Biochemist: Which surface of the target, a DUF4864 domain-containing protein, does this antibody Fv cover?

Structural biologist: A stretch of helices and a connecting loop, along with neighboring strands. All structures and outcomes here are computed, and no experiment supports them.

Biochemist: Here is the target sequence, possibly a single domain of the protein: MLLACASGAPASPDPVPSPDLAPEAVVKIVVGALQQNDEPADDAGIATAFRFASPGNQAATGPLARFTAMIRGGYSDMLDFERATYGRMVFQGDEAAQRVTLVQANGRRSTYVFALSKQVGGERDGCWMTDAVVPVAPQDDGLIRT

And the starting heavy and light chains, each numbered sequentially rather than by an antibody scheme: VH: EVQLVQSGAEVKKPGASVKVSCKASGYIILMYQIYWVRQAPGQGLEWIGEINPAFRLKNFNEKFKSRATLTVDTSTSTAYLELSSLRSEDTAVYYCARSGESGYWGQGTLVTVSS VL: DIQMTQSPSSLSASVGDRVTITCKASQNIDNYLAWFQQKPGKAPKGLIYSATYLQSGVPSRFSGSGSGTDFTLTISSLQPEDFATYYCQQSNSFPFTFGQGTKVEIK

Predicted complex (target, then binder):
């Protein structure tokens, strides 16, 4: 029995990487977890984001305490933001990328590219996982006034 | 294919500064941290520090923190190490490397510090 | 700083031998351990990351094992191109530190 819910839903089980999750679902899980970073416990969202980080990403950014400091020090706009908009996922073989724009309660916007790959071998074989999340300049074509 | 290509060898006098470049190709430089390592002649490897190009967040070995500057020019996909107040014991080969799947190293830059 | 101690400092072996190199961390580093190969006059080359994951393009005769404080690099059947110096490196805590190296020489 898998979770599903969006708003007002009961607490979901802690999501884990799975070959059944499409890369779009992985990004939404990570972004949603960071949006509710302290649910059900302090920094639970950051822990979820780290759990979906590929082995190579974890080698570069871990342990979890170091990853947490990185998020808080450089990616803090990803925590507790008001809403997200998702660009089109772009695929190249077993790699994928998606642009995500986050809007803070104070109106500030931050845009990130999620880079993902489908894992080959090991415990996570067949799972899409995040290789990197990089900030990019906001696209002006994302403004609606024109 | 991933490549890290470094600038050429340098000869410096004590008290000078050196700036080593590391040009990345075959991947998006913003996706990975770059770290710097040196190796004195006949000796092991010593980690200097790293830079996260996305936010230019830096972490240093405290031994080098007061003298080392790490920068990235994303428009040229090039990372830089600048080391100031050089001493003869700074004579070493300086390497850049990509974090994560850390199999990708630059070819090394020999810096010789002598009078 | 976390000390990384390799054993042995050097060894002599013949082509076809099974070679084992160990690396001991002065405190728990979980799986934040990498192995590198370096030939004279060349840059290090990554072999293993996260203690057990083989880098892309590295021959399957190389394998890594261990977690916590005790780690092992194994070469199942030594080849002529494997005569080099091997280093472990921890990435659990700043500053990242390397073992002193293990030189593998032809017998």
């Amino acid at each position: 029995m898998l979770l599903a819910c969006a708003s007002g839903a009961p607490a979901s089980p802690d999501p884990v990487p799975s070959p059944d999750l499409a890369p779009e679902a992985v990004v939404k899980i990570v972004v949603g977890a960071l949006q509710q970073n302290d649910e059900p416990a302090d920094d639970a969202g950051i822990a979820t984001a780290f759990r979906f980080a590929s082995p190579g990403n974890q080698a570069a950014t871990g342990p979890l305490a170091r990853f947490t400091a990185m998020i808080r020090g450089g990616y803090s706009d990803m925590l507790d933001f008001e809403r997200a908009t998702y660009g089109r996922m772009v695929f190249q073989g077993d790699e994928a990328a998606q642009r995500v724009t986050l809007v803070q309660a104070n109106g500030r916007r931050s845009t990130y590219v999620f880079a993902l790959s489908k894992q080959v071998g090991g415990e996570r074989d067949g799972c899409w996982m995040t290789d990197a999340v990089v900030p990019v300049a906001p696209q002006d074509d994302g403004l609606i006034r024109t | 294919e991933v490549q890290l290509v470094q600038s050429g060898a340098e000869v410096k006098k004590p008290g000078a500064s050196v700036k080593v470049s590391c040009k990345a190709s075959g991947y998006i430089i913003l996706m990975y941290q770059i770290y710097w390592v040196r190796q004195a002649p006949g000796q092991g490897l010593e980690w200097i520090g790293e830079i996260n190009p996305a936010f230019r967040l830096k972490n240093f070995n405290e031994k080098f923190k007061s003298r080392a500057t790490l920068t990235v020019d994303t428009s040229t996909s090039t990372a830089y190490l600048e080391l100031s107040s050089l001493r003869s014991e700074d004579t070493a080969v300086y390497y850049c490397a990509r974090s994560g799947e850390s199999g990708y190293w630059g070819q090394g830059t020999l810096v010789t510090v002598s009078s | 700083d976390i000390q990384m101690t390799q054993s042995p400092s050097s060894l002599s072996a013949s082509v076809g031998d099974r070679v084992t190199i160990t690396c001991k961390a002065s405190q728990n580093i979980d799986n934040y351990l990498a192995w590198f190969q370096q030939k004279p006059g060349k840059a290090p080359k990554g072999l293993i990351y996260s203690a057990t994951y083989l880098q892309s393009g590295v021959p399957s005769r190389f394998s890594g094992s261990g977690s916590g404080t005790d780690f092992t690099l194994t070469i199942s059947s030594l080849q002529p191109e494997d005569f080099a110096t091997y280093y472990c490196q921890q990435s659990n805590s700043f500053p990242f530190t390397f073992g002193q190296g293990t030189k593998v020489e032809i017998k």

How does the candidate with heavy L30F+A54I+L57I fare?

Structural biologist: It is inferior by the score. Heavy Leu30 in CDR-H1 rests on target Val134, while in CDR-H2, Ala54 meets target Pro135 and Leu57 grazes Met70 and Gly74. The variant has no reliable pose. Added bulk may crowd the strand, but no single substitution can be blamed.

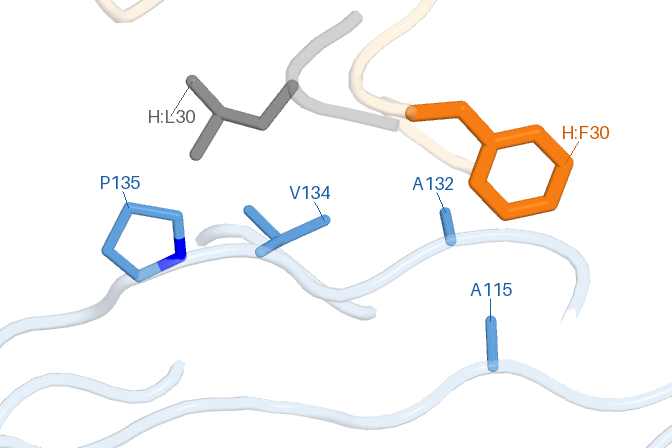
Heavy L30F near target Val134 and Pro135, with the old side chain gray, the new one orange and target residues blue. Dashes in these pictures mark polar contacts in a single prediction; only those that persist from model to model count as bonds in the text.

Biochemist: What about heavy F55L, in CDR-H2?

Structural biologist: That is predicted to strengthen binding, and it becomes the parent sequence. Phenylalanine lies against target Gly74, Tyr75 and Pro135; leucine gives up only the proline. A smaller, more flexible hydrophobic group may settle better against the helix.

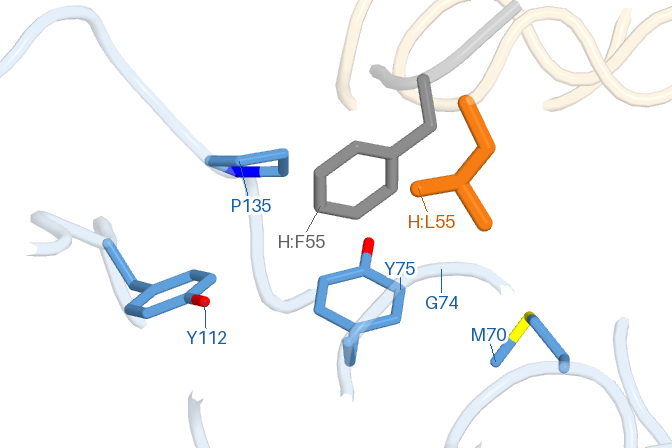
Heavy F55L with target Gly74, Tyr75 and Pro135.

Biochemist: And light Y32V+Y53L+F94D?

Structural biologist: Far inferior by the score. Light Tyr32 in CDR-L1 covers target Ala59, Gly62 and Pro63, Tyr53 in CDR-L2 covers Pro55, and Phe94 in CDR-L3 lies against Arg66. With all three rings gone, no dependable pose emerges, even though aspartate could in principle pair with arginine.

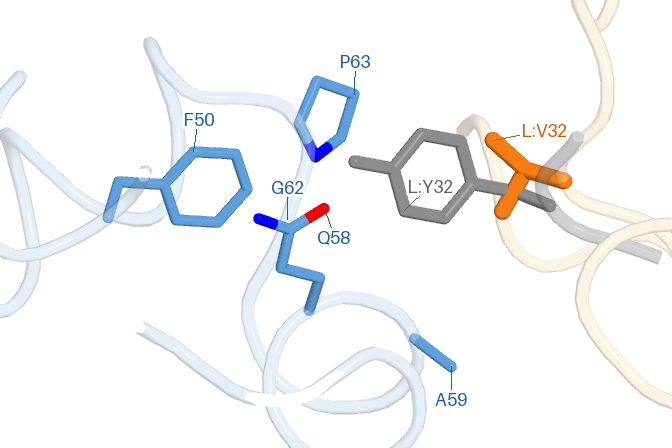
Light Y32V laid onto the earlier pose, beside target Ala59, Gly62 and Pro63.

Biochemist: Does heavy L30V make a difference?

Structural biologist: The score is about level, so the parent sequence stays. Valine reaches target Val134 as leucine does, suggesting some latitude in hydrophobic size. Elsewhere, light Ser50 loses its hydrogen bond to the backbone of target Pro55, at no evident cost.

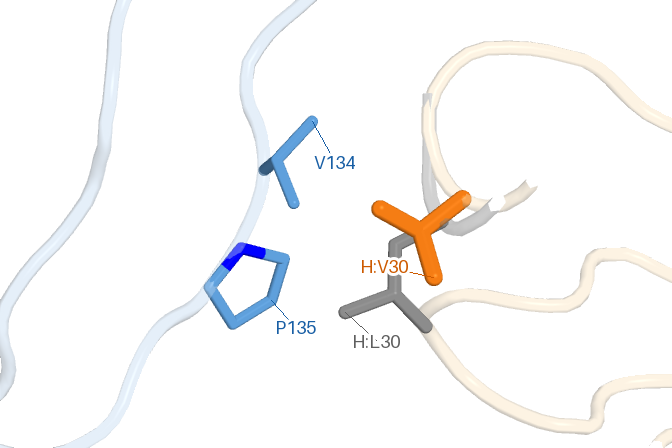
Heavy L30V next to target Val134 and Pro135.

Biochemist: What happens with light Y49K, in the framework?

Structural biologist: Predicted binding weakens sharply. Light Tyr49 sits on target Pro55 and Gly56, and with lysine the pose becomes uncertain. Proline and glycine offer a good seat for a flat ring, but presumably nothing to offset a partly buried charge.

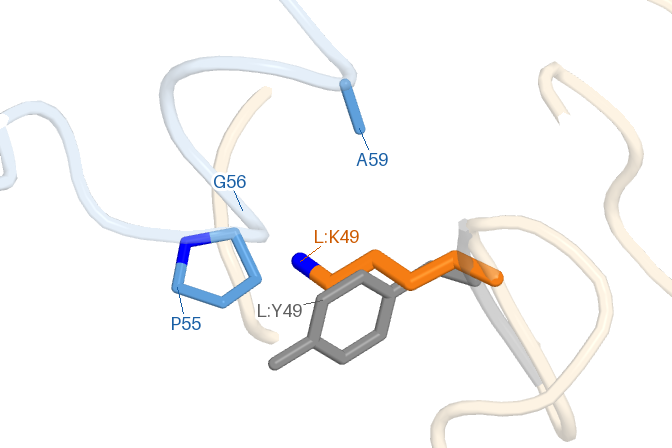
Light Y49K placed on the earlier pose, with target Pro55, Gly56 and Ala59.

Biochemist: How about heavy M31Q with light Y53S+F94G?

Structural biologist: This candidate is much inferior by the score. Heavy Met31 in CDR-H1 touches target Ala132 and Val134, and the light rings cover Pro55 and Arg66. No convincing pose remains. Losing nonpolar surface at all three sites is a plausible cause, though their shares cannot be separated.

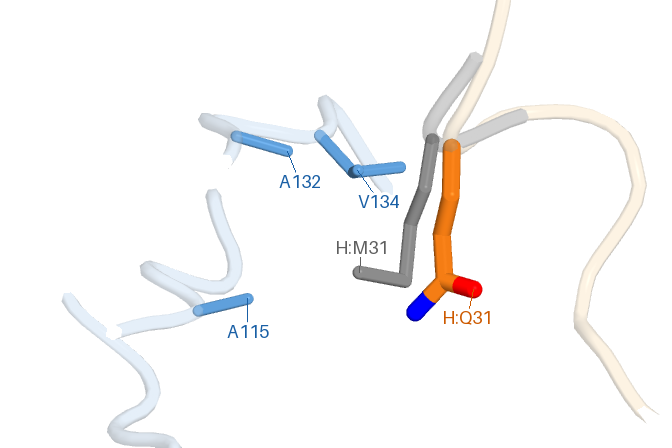
Heavy M31Q overlaid on the earlier pose, near target Ala115, Ala132 and Val134.

Biochemist: And light Y32I alone?

Structural biologist: It is expected to weaken binding greatly. Tyrosine spans target Ala59, Gly62 and Pro63, whereas isoleucine yields no trustworthy pose. Hydrophobicity alone seems insufficient: a short, branched side chain probably cannot cover this helix end and loop as a ring does.

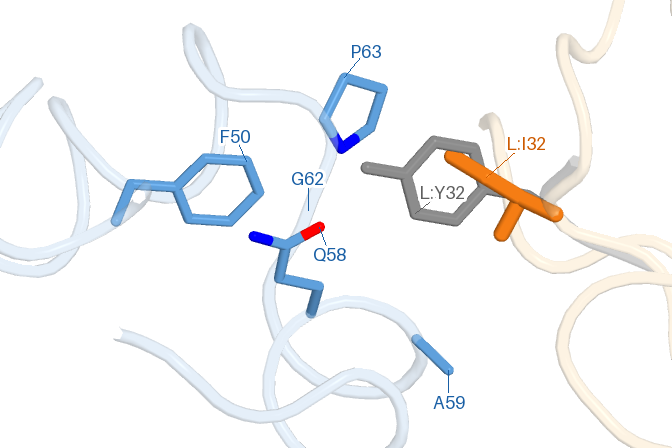
Light Y32I set on the earlier pose, by target Ala59, Gly62 and Pro63.

Biochemist: What does heavy A54E do?

Structural biologist: By the score, it is far inferior. The methyl group of heavy Ala54 nestles against target Pro135, and glutamate leaves the complex without a clear pose. Its size, its charge or both may be unwelcome beside that nonpolar strand.

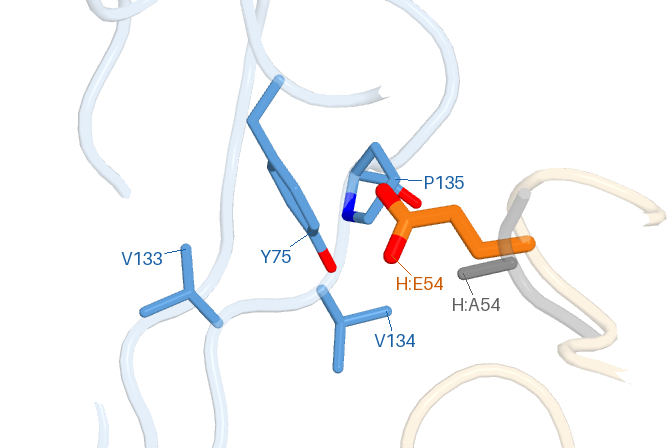
Heavy A54E superimposed on the earlier pose, with target Tyr75, Val134 and Pro135.

Biochemist: What about light N92F, in CDR-L3?

Structural biologist: It is superior by the score and becomes the parent sequence. Asparagine only brushes target Pro63, while phenylalanine packs against it, and light Phe96 gains contact with target Arg66. That packing apparently outweighs the losses: heavy Met31 leaves target Val134, heavy Glu50 loses its salt bridge to Arg66, and light Ser50 its hydrogen bond to Pro55.

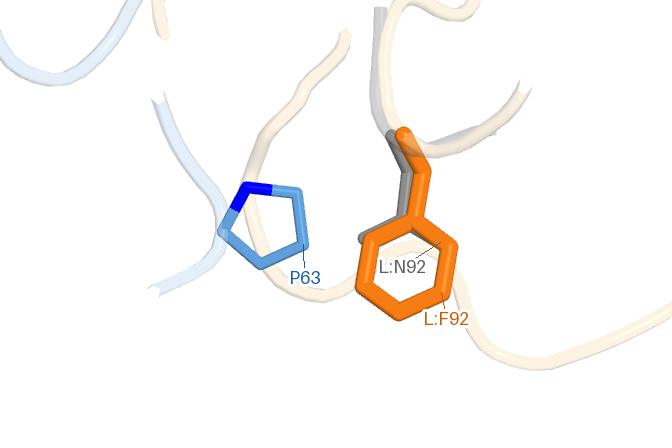
Light N92F and target Pro63.

Biochemist: And heavy G100S, in CDR-H3?

Structural biologist: Predicted binding is essentially unchanged, and the substitution is not kept. Glycine skims target Gly56, Ala59 and Ala60, and serine makes no lasting contact, so its hydroxyl seems to add nothing.

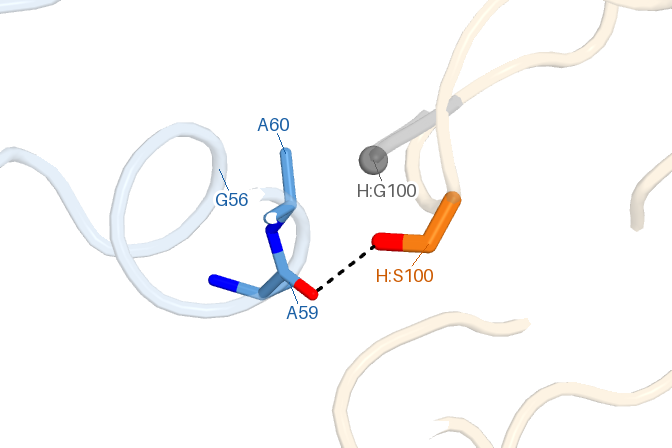
Heavy G100S near target Gly56, Ala59 and Ala60.

Biochemist: How does heavy M31V turn out?

Structural biologist: It is predicted to weaken binding substantially. Both methionine and valine touch target Ala132, so the contacts do not explain the drop. Methionine's length and flexibility may matter.

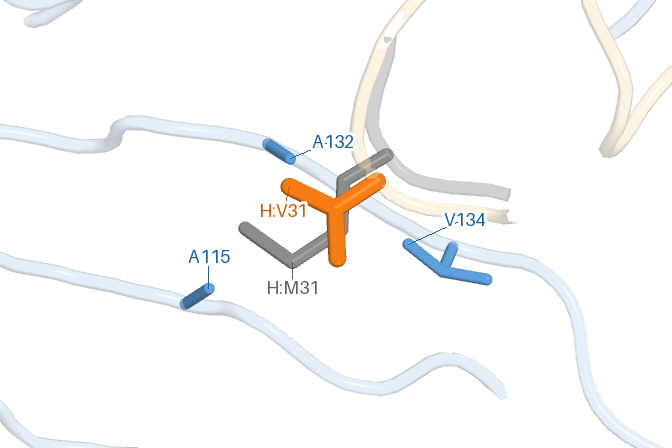
Heavy M31V with target Ala115, Ala132 and Val134.

Biochemist: What of heavy L30M+Q33F+E101D?

Structural biologist: This candidate is superior by the score, and all three substitutions carry forward. Heavy Met30 keeps leucine's contact with target Val134. In CDR-H1, Gln33 only grazes target Ala60 and Thr61, whereas Phe33 leans on Met70. In CDR-H3, Glu101 brushes target Gly56, and Asp101 has no stable contact.

Around target Arg66, the heavy Glu50 salt bridge returns, while light Phe96 packing and a backbone hydrogen bond from light Ser91 disappear. The new ring and restored charge pair may help, but the credit belongs to the set.

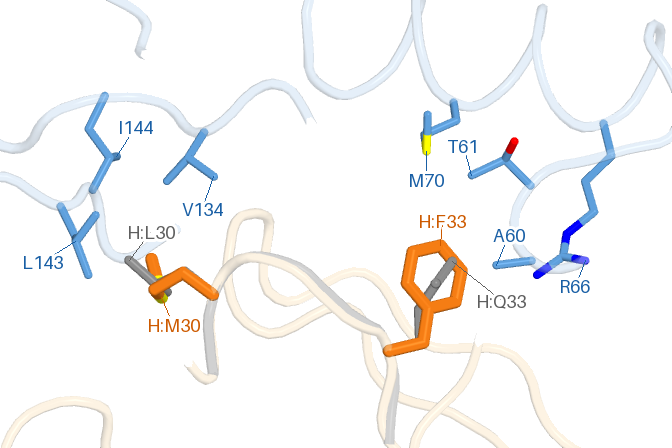
Heavy Q33F and L30M with target Ala60, Thr61, Arg66, Met70 and Val134.

Biochemist: And heavy L57D?

Structural biologist: Binding is predicted to strengthen, making this the parent sequence. Leucine hardly reaches target Met70, and aspartate has no consistent partner, so contacts do not account for the gain. Perhaps a mostly exposed position suits a polar group.

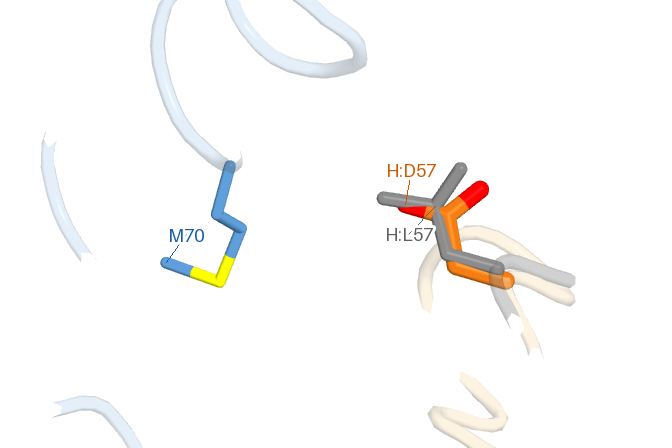
Heavy L57D beside target Met70.

Biochemist: What does heavy L55R give?

Structural biologist: An inferior candidate by the score. Arginine retains leucine's contacts with target Gly74 and Tyr75, heavy Asn52 gains a hydrogen bond to Tyr75, and heavy Ala54 gains packing on Pro135. Those additions do not explain a decline; placing a charge against this patch may cost more than they return.

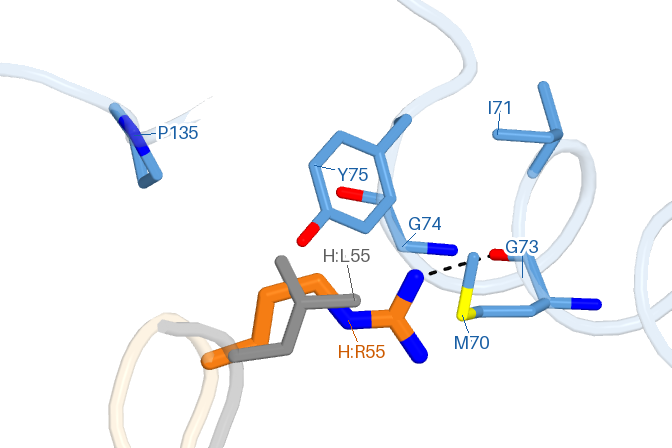
Heavy L55R with target Gly74, Tyr75 and Pro135.

Biochemist: Which design is best overall?

Structural biologist: The one with heavy L30M+Q33F+F55L+L57D+E101D and light N92F. It is far superior to the start by the score, with a confidently predicted interface. In this model, heavy Asp101 does touch target Gly56, while heavy Phe33 is not among the main contacts, so those details are less certain.

Its sequence is: VH: EVQLVQSGAEVKKPGASVKVSCKASGYIIMMYFIYWVRQAPGQGLEWIGEINPALRDKNFNEKFKSRATLTVDTSTSTAYLELSSLRSEDTAVYYCARSGDSGYWGQGTLVTVSS VL: DIQMTQSPSSLSASVGDRVTITCKASQNIDNYLAWFQQKPGKAPKGLIYSATYLQSGVPSRFSGSGSGTDFTLTISSLQPEDFATYYCQQSFSFPFTFGQGTKVEIK

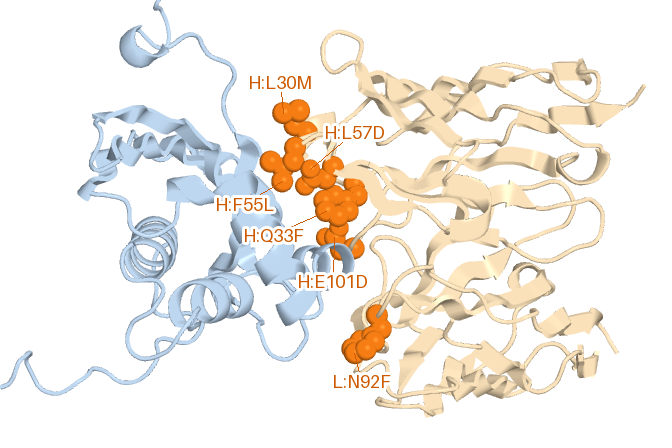
The final complex, target pale blue and binder pale orange, with side chains that differ from the start as orange spheres.

Biochemist: So what does this target want from a binder?

Structural biologist: On the light chain, the predictions favor aromatic rings over the target's proline- and glycine-rich surface: Tyr49 on Pro55 and Gly56, Tyr32 on Ala59, Gly62 and Pro63, and Phe92 on Pro63. Light Tyr53 on Pro55 and Phe94 on Arg66 fit that pattern, though they are changed only in combinations.

On the heavy chain, they favor an aliphatic side chain at 30 against target Val134, methionine at 31 against Ala115 and Ala132, and leucine at 55 against Gly74 and Tyr75. Alanine suits heavy 54, and aspartate the peripheral 57. Heavy Glu50 pairs with target Arg66, although one improvement occurs without that salt bridge.

They disfavor replacing the light-chain rings, swapping heavy Met31 for valine, and introducing charge at light 49 or heavy 54 and 55, where the binder meets largely nonpolar surface.